Engineer: How does a nanobody grip a helical surface where a hydrophobic patch lies between basic and acidic side chains? That is the problem posed by this HPF/RaiA family ribosome-associated protein from a Bacteroidales bacterium.

The target sequence is: MEIKVQSIKFDADQKLLDFIDKKVGRIDKYYEDIVRTEVNLSLLADPQNKNVKIIVYIPGTEIIVEKNADTFEEAIVDCVGVLKGALVSAKEKRFK

The starting nanobody, numbered sequentially along its chain, is: EVQLVESGGGLVQAGGSLRLSCVASGILTDDSDMAWYRQPPGNERDWVATILGSVAGYADSVKGRFTVSRDNAKNTLYLQMNSLEPEDTATYYCWDDDDGIWGQGTLVTVSS

Predicted starting complex, target first:
């Protein structure tokens, strides 16, 4: 599975990039036909200003999750939790 | 082969607390990724909580009420559920991300 990471107006450090690769990269265990995954990192002006938007492309559609947190790692875990549930549901619905 | 066994479910009144356990047959480490999901009667399976390495995440509906934790010495994932509401009624499933497997589920019923 291909993962494209973009950080908006800042440079993500290697520790964060490694965390994303390791933890987001495992979502293909839930859906075999993932085409690609995009991870967009940005900083907002508000409290809990670490924004993570993850877009998972599967045949015929995409799943989009966006979360804010005090750290990027927390927002990523929240996104991954939602994504794993959404992917399992999508697989089950296609099987009947 | 890794297997997961959930326990700790039962009938509880609203406002009450339960702690769920999930015993893994494999070895858990600080790098083990595990999660709790739930399936309300007649509904889809919903994400509840995840622990990825040492970082925990929660569904918005349970933040502040539920706490996920892992005891690697006991190969056990826990879900502490406080301030339970009737909407929390569901079969709760443990998930082991490393092996991509589900447990059998444990039923939690919250009565008003």
């Amino acid at each position: 599975m291909e993962i494209k990471v973009q950080s908006i107006k800042f440079d993500a450090d290697q520790k964060l990039l490694d965390f994303i690769d390791k933890k987001v990269g495992r979502i293909d265990k839930y859906y075999e036909d993932i085409v690609r995954t995009e991870v967009n990192l940005s900083l907002l002006a508000d409290p809990q200003n670490k924004n993570v938007k993850i877009i998972v492309y599967i045949p015929g559609t995409e799943i989009i999750v966006e979360k804010n947190a005090d750290t990027f790692e927390e927002a990523i875990v929240d996104c991954v939790g939602v994504l794993k549930g959404a992917l399992v549901s999508a697989k089950e619905k296609r099987f009947k | 082969e890794v297997q997961l066994v959930e326990s700790g479910g039962g009938l509880v009144q609203a406002g009450g607390s339960l702690r769920l356990s999930c015993v893994a047959s494999g070895i858990l480490t600080d790098d083990s990724d595990m999660a709790w999901y739930r399936q309300p009667p007649g509904n889809e399976r919903d994400w509840v909580a995840t622990i990825l390495g040492s970082v925990a995440g929660y569904a918005d509906s349970v933040k502040g009420r539920f706490t996920v934790s892992r005891d690697n010495a006991k190969n056990t994932l826990y879900l502490q559920m406080n301030s339970l509401e009737p909407e929390d009624t569901a079969t709760y499933y443990c998930w082991d991300d490393d092996d991509g497997i589900w447990g059998q589920g444990t039923l939690v019923t919250v009565s008003s």

Analyst: All structures and binding effects here are computed, not measured. The target presents F19 and V77, with basic K22, K23, R26, K29 and K84 to one side and acidic E73, E74 and D78 to the other. The binder's CDR2 covers the hydrophobic patch, while aspartates in CDR1 and CDR3 meet the positive charges.

Engineer: The first round is L52E in CDR2, where leucine rests against the target's K23, V77 and V80. Is it an improvement over the starting design, our incumbent?

Analyst: No, it's predicted to be on par. Glutamate forms salt bridges with K23 and K84 but leaves V80, and the binder's D31 loses its bridge to K22. Gains and losses probably cancel, so leucine stays.

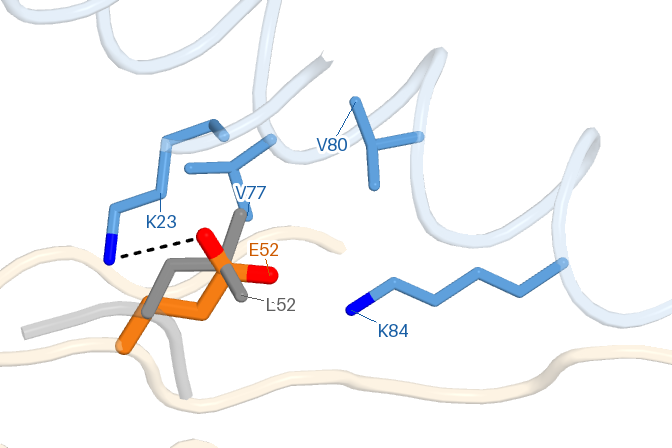
Binder substitution L52E beside target K23, V77, V80 and K84, with the old side chain gray, the new one orange and target residues blue. These views use one predicted model apiece and draw its polar contacts as dashes; only those that persist from model to model count as bonds in the text.

Engineer: In CDR3, D98 pairs with the target's R26 and has a backbone hydrogen bond with K29. I'm worried D98E might wreck binding. Should I be?

Analyst: No, it seems to leave predicted binding alone. The backbone bond survives while the R26 bridge goes, suggesting that this bridge is dispensable. The incumbent stands.

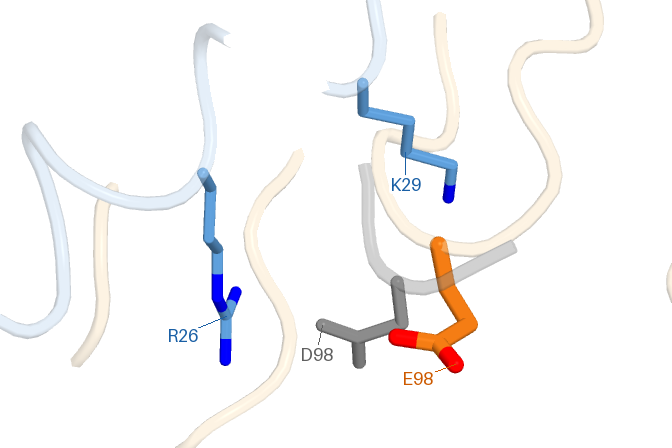
D98E with target R26 and K29.

Engineer: G57 in CDR2 only grazes the target's V77 and D78. Should G57I bind worse than the incumbent?

Analyst: Yes, it's predicted to be worse, and no reliable binding arrangement emerges. A branched side chain may not fit so close to the helix, or the loop may need glycine's flexibility. Glycine stays.

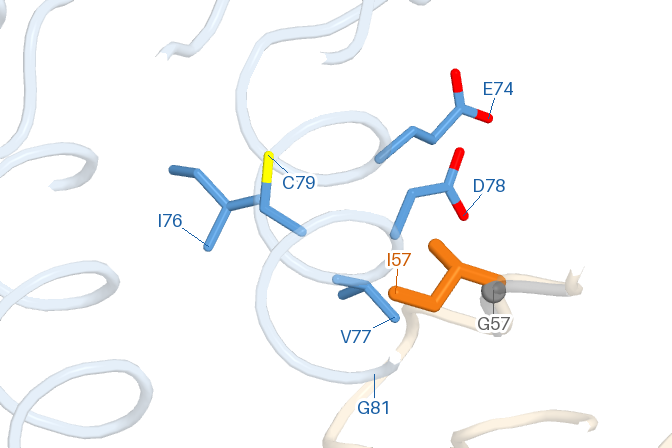
G57I laid onto the earlier design's pose, near target E74, V77, D78 and G81.

Engineer: V55 in CDR2 nestles among the target's F19, E73, E74 and V77. Does V55S improve on the incumbent?

Analyst: No, it's a predicted step backward, with the binder's placement left uncertain. Small, polar serine probably cannot cover the hydrophobic patch as valine does, so we keep valine.

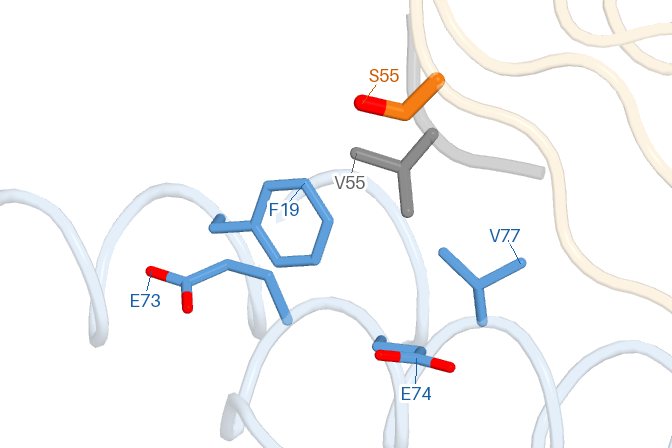
V55S with target F19, E73, E74 and V77.

Engineer: This round combines L28I, V55S and A56I. L28 in CDR1 has no steady target contact, V55 covers that patch, and A56 brushes V77. Should I worry about binding?

Analyst: Yes, it's predicted to worsen, again without a trustworthy pose, so none is kept. V55S is harmful alone and could explain this, which leaves neither isoleucine individually judged.

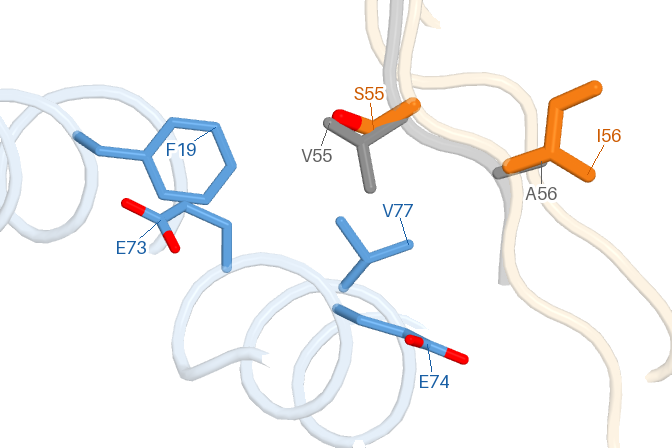
V55S and A56I with target F19, E73, E74 and V77.

Engineer: Y58 in CDR2 makes a backbone hydrogen bond with the target's D78. Would Y58H bind less well than the incumbent?

Analyst: No, it's expected to bind better and becomes the incumbent. The backbone bond persists, and the binder's D97 gains a salt bridge with K29, although W95 loses its hydrogen bond to Y30 and some packing disappears. The smaller ring may let the binder settle differently, but the contacts give no clear explanation.

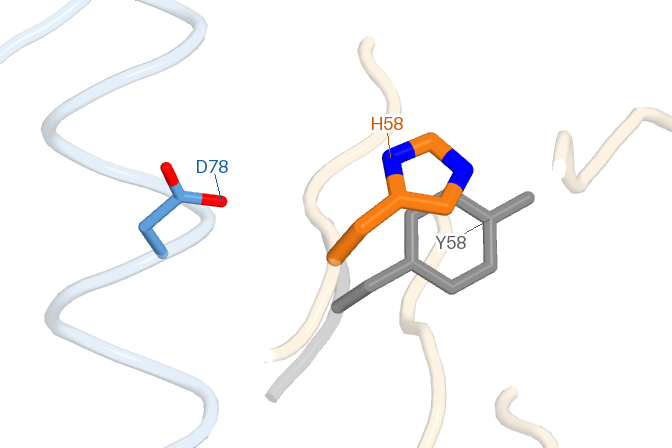
Y58H with target D78.

Engineer: D31 in CDR1 forms a salt bridge with the target's K22. Is D31E an improvement?

Analyst: No, the prediction is about level. Glutamate reaches both K22 and K23, but an extra bridge brings no evident benefit, perhaps because water competes for these charges. Aspartate stays.

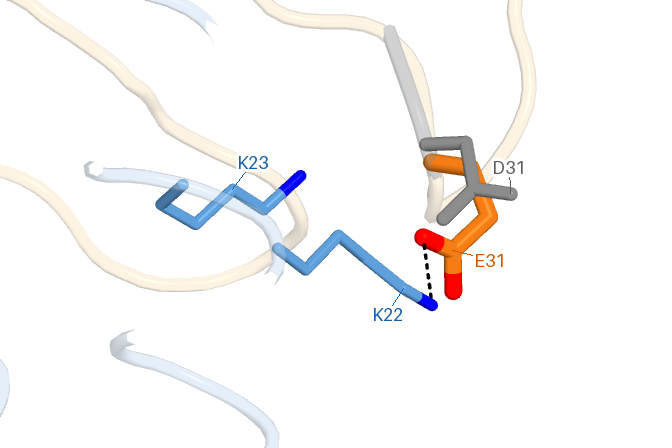
D31E with target K22 and K23.

Engineer: Back at L52, still against the target's K23, V77 and V80, could L52Y wreck binding?

Analyst: No, it should enhance predicted binding, and it's carried forward. Tyrosine trades the valines for F19 while keeping K23. Elsewhere, the binder's D97 gains a bridge to R26 and D31 loses K22. A broad ring plausibly suits both phenylalanine and the hydrocarbon stem of lysine.

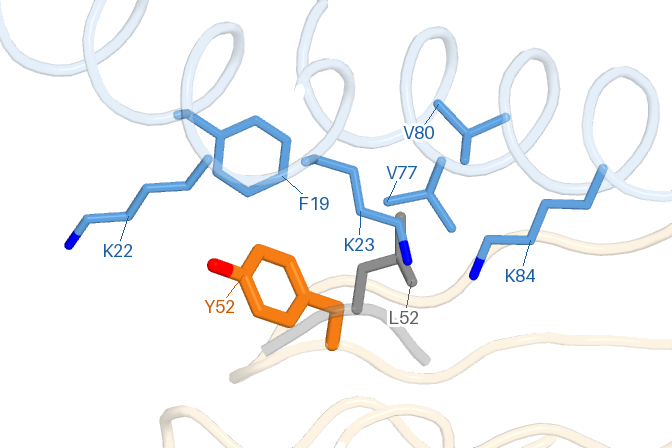
L52Y with target F19, K22, K23, V77, V80 and K84.

Engineer: H58 holds the backbone hydrogen bond with the target's D78. Should H58V bind worse than the incumbent?

Analyst: Yes, the modelled binding is worse. Valine hardly reaches D78, and the binder's D97 loses its K29 bridge. Branching next to the backbone may disturb a geometry that both tyrosine and histidine allow. Histidine stays.

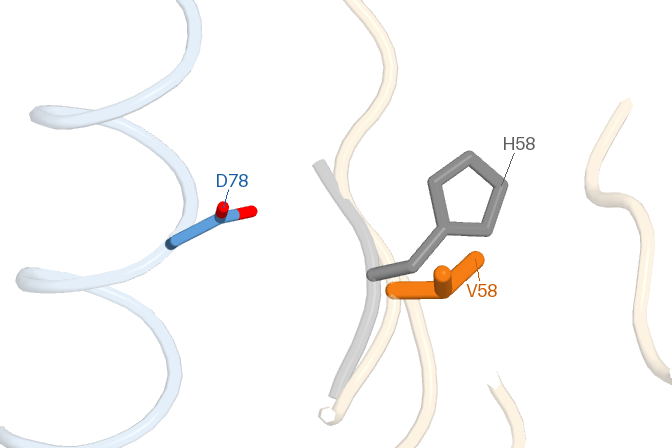
H58V with target D78.

Engineer: A56 in CDR2 only skims the target's E74 and V77. Is A56K a step forward?

Analyst: No, it's predicted to be a step back. Lysine skims the same residues without forming a salt bridge to E74. The contacts don't explain the loss, and alanine is retained.

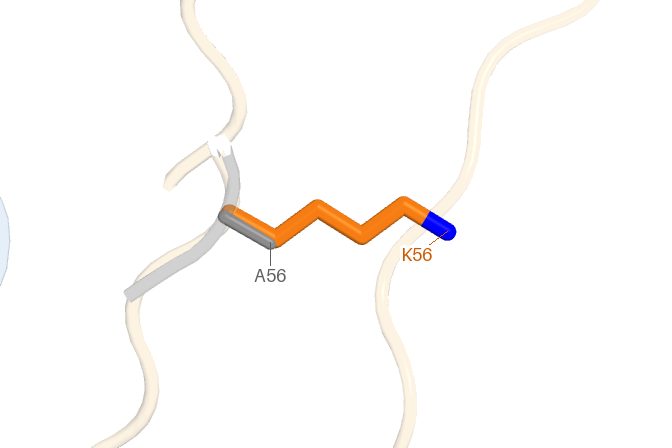
A56K, with no target residue close enough to be drawn.

Engineer: D97 in CDR3 bridges to the target's R26, K29 and K84, with a hydrogen bond to Y30 and a backbone one with K29. Should I fear for binding with D97E?

Analyst: No, it's predicted to strengthen, giving a new incumbent. Glutamate gives up R26, keeps the other bonds and packs against Y30. The binder's framework Y37 also gains packing and a hydrogen bond with K84. The extra methylene probably lets the acid sit more comfortably between the lysines.

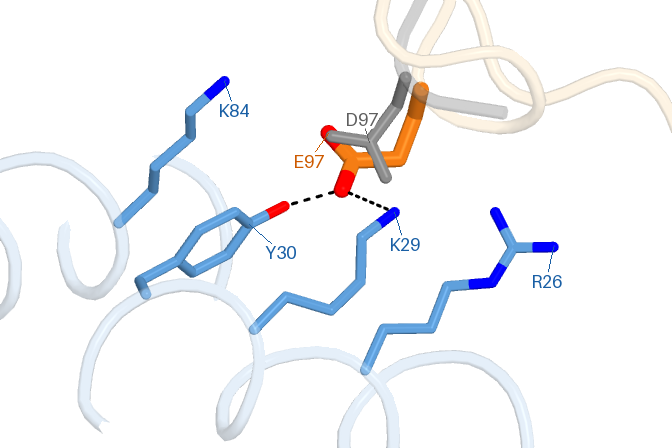
D97E with target R26, K29, Y30 and K84.

Engineer: Now take S54G, D98N and G100E together. S54 in CDR2 and G100 in CDR3 have no lasting target contact, while D98 pairs with R26. Is this variant weaker than the incumbent?

Analyst: No, it's computed to bind better, and all three are carried forward. G54 stays out of contact, N98 hydrogen-bonds to R26, and E100 forms a salt bridge with K29, while the binder's W47 slips off V82. Moving the negative charge along CDR3 may suit this basic edge, but no substitution can be credited separately.

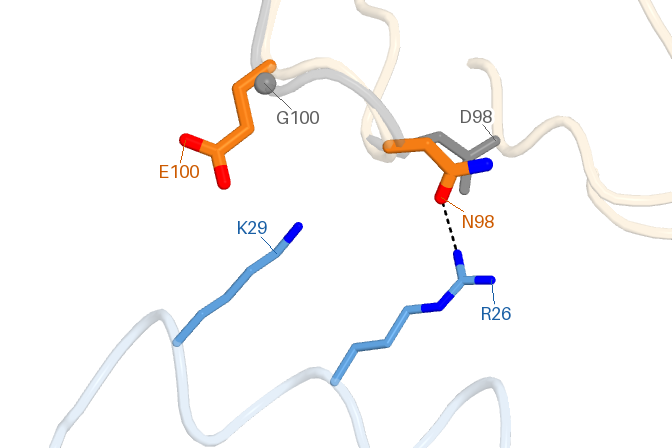
D98N and G100E with target R26 and K29.

Engineer: E97 bonds to and packs against the target's K29 and Y30, and also bridges to K84. Does E97Y improve things?

Analyst: No, predicted binding declines. Tyrosine makes only glancing contact with K23, R26, Y30 and K84, and the binder's Y37 loses its hydrogen bond. A bulky neutral ring apparently cannot replace an acid between lysines, so glutamate stays.

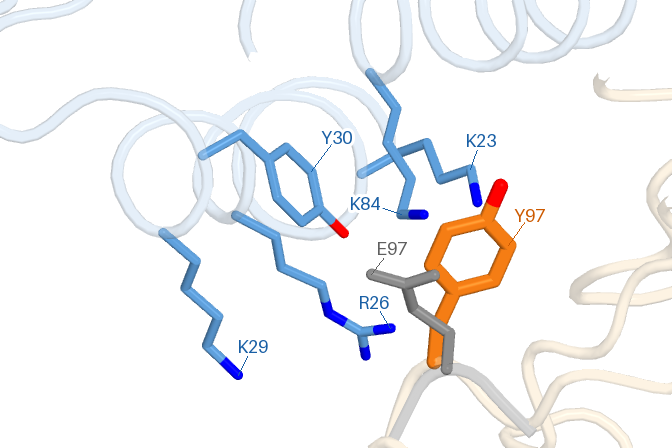
E97Y with target K23, R26, K29, Y30 and K84.

Engineer: Y52 now lies against the target's F19, K23 and R26. Is Y52S cause for worry?

Analyst: Yes, binding is expected to weaken. Serine hydrogen-bonds to K23 and touches V77 but leaves F19 and R26. The binder's D31 gains bridges to K22 and R26, while Y37, E97 and N98 each lose a polar interaction. The new bonds seemingly cannot replace the ring's coverage, so tyrosine stays.

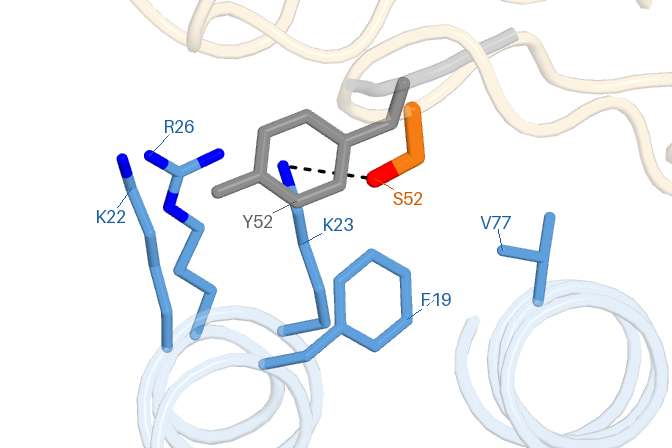
Y52S with target F19, K22, K23, R26 and V77.

Engineer: D31 has no steady target contact in the incumbent. Should D31F bind worse?

Analyst: Yes, far worse in the prediction, so it's dropped. Phenylalanine finds no steady contact either, while the binder's E97 loses its Y30 packing and K84 bridge. The cause is unclear, though an acid here may help through loop shape or long-range attraction, consistent with glutamate being tolerated earlier.

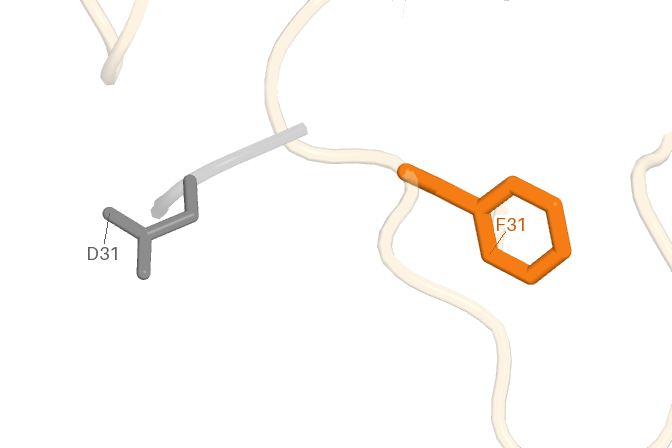
D31F with the old binder laid onto the new pose and no target residue close enough to be drawn.

Engineer: T50 in CDR2 sits against the target's V77. Is T50V an improvement?

Analyst: No, it's a large predicted step backward, with no dependable pose. Valine is nearly the same shape, so threonine's hydroxyl may support the binder's own structure, though the target contacts don't show this. Threonine stays.

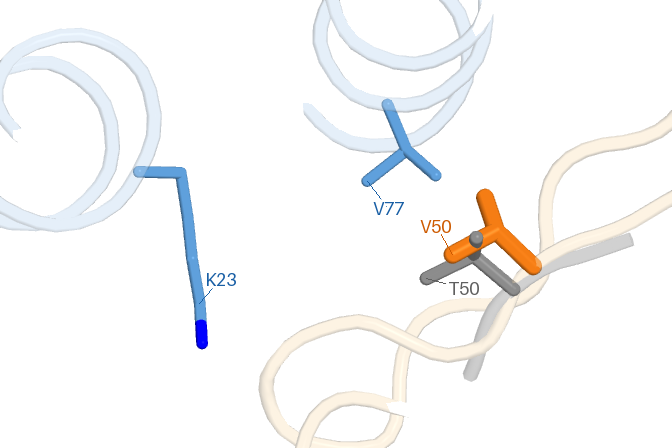
T50V with target K23 and V77.

Engineer: Which design comes out best overall?

Analyst: The one carrying L52Y, S54G, Y58H, D97E, D98N and G100E. It's predicted to bind far better than the start, with a confidently modelled interface.

Its sequence is: EVQLVESGGGLVQAGGSLRLSCVASGILTDDSDMAWYRQPPGNERDWVATIYGGVAGHADSVKGRFTVSRDNAKNTLYLQMNSLEPEDTATYYCWDENDEIWGQGTLVTVSS

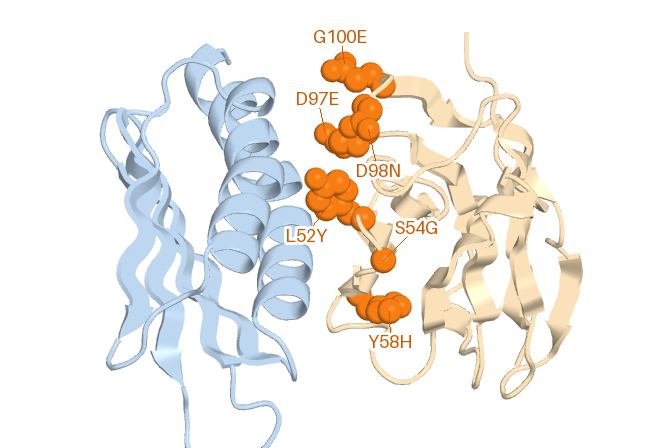
The final complex, with the target pale blue, the binder pale orange and side chains that differ from the start as orange spheres.

Engineer: So what does this target want from a binder?

Analyst: The predictions favor a close-fitting CDR2 over the target's F19 and V77: threonine at binder position 50, an aromatic ring at 52, hydrophobic valine at 55, small residues at 56 and 57, and histidine at 58 with its backbone bond to D78.

Along the basic edge, they favor glutamate at 97, reaching the target's K29, Y30 and K84. N98 and E100 are supported only as a group with G54. The binder's D33 pairs with K23 and R26, while framework Y37, W47, D60 and K63 complete the interface, though none of these is varied.

The predictions argue against serine at binder positions 52 or 55, valine at 50 or 58, lysine at 56, isoleucine at 57, and aromatic replacements for the acids at 31 and 97. Extra salt bridges alone do not reliably improve predicted binding.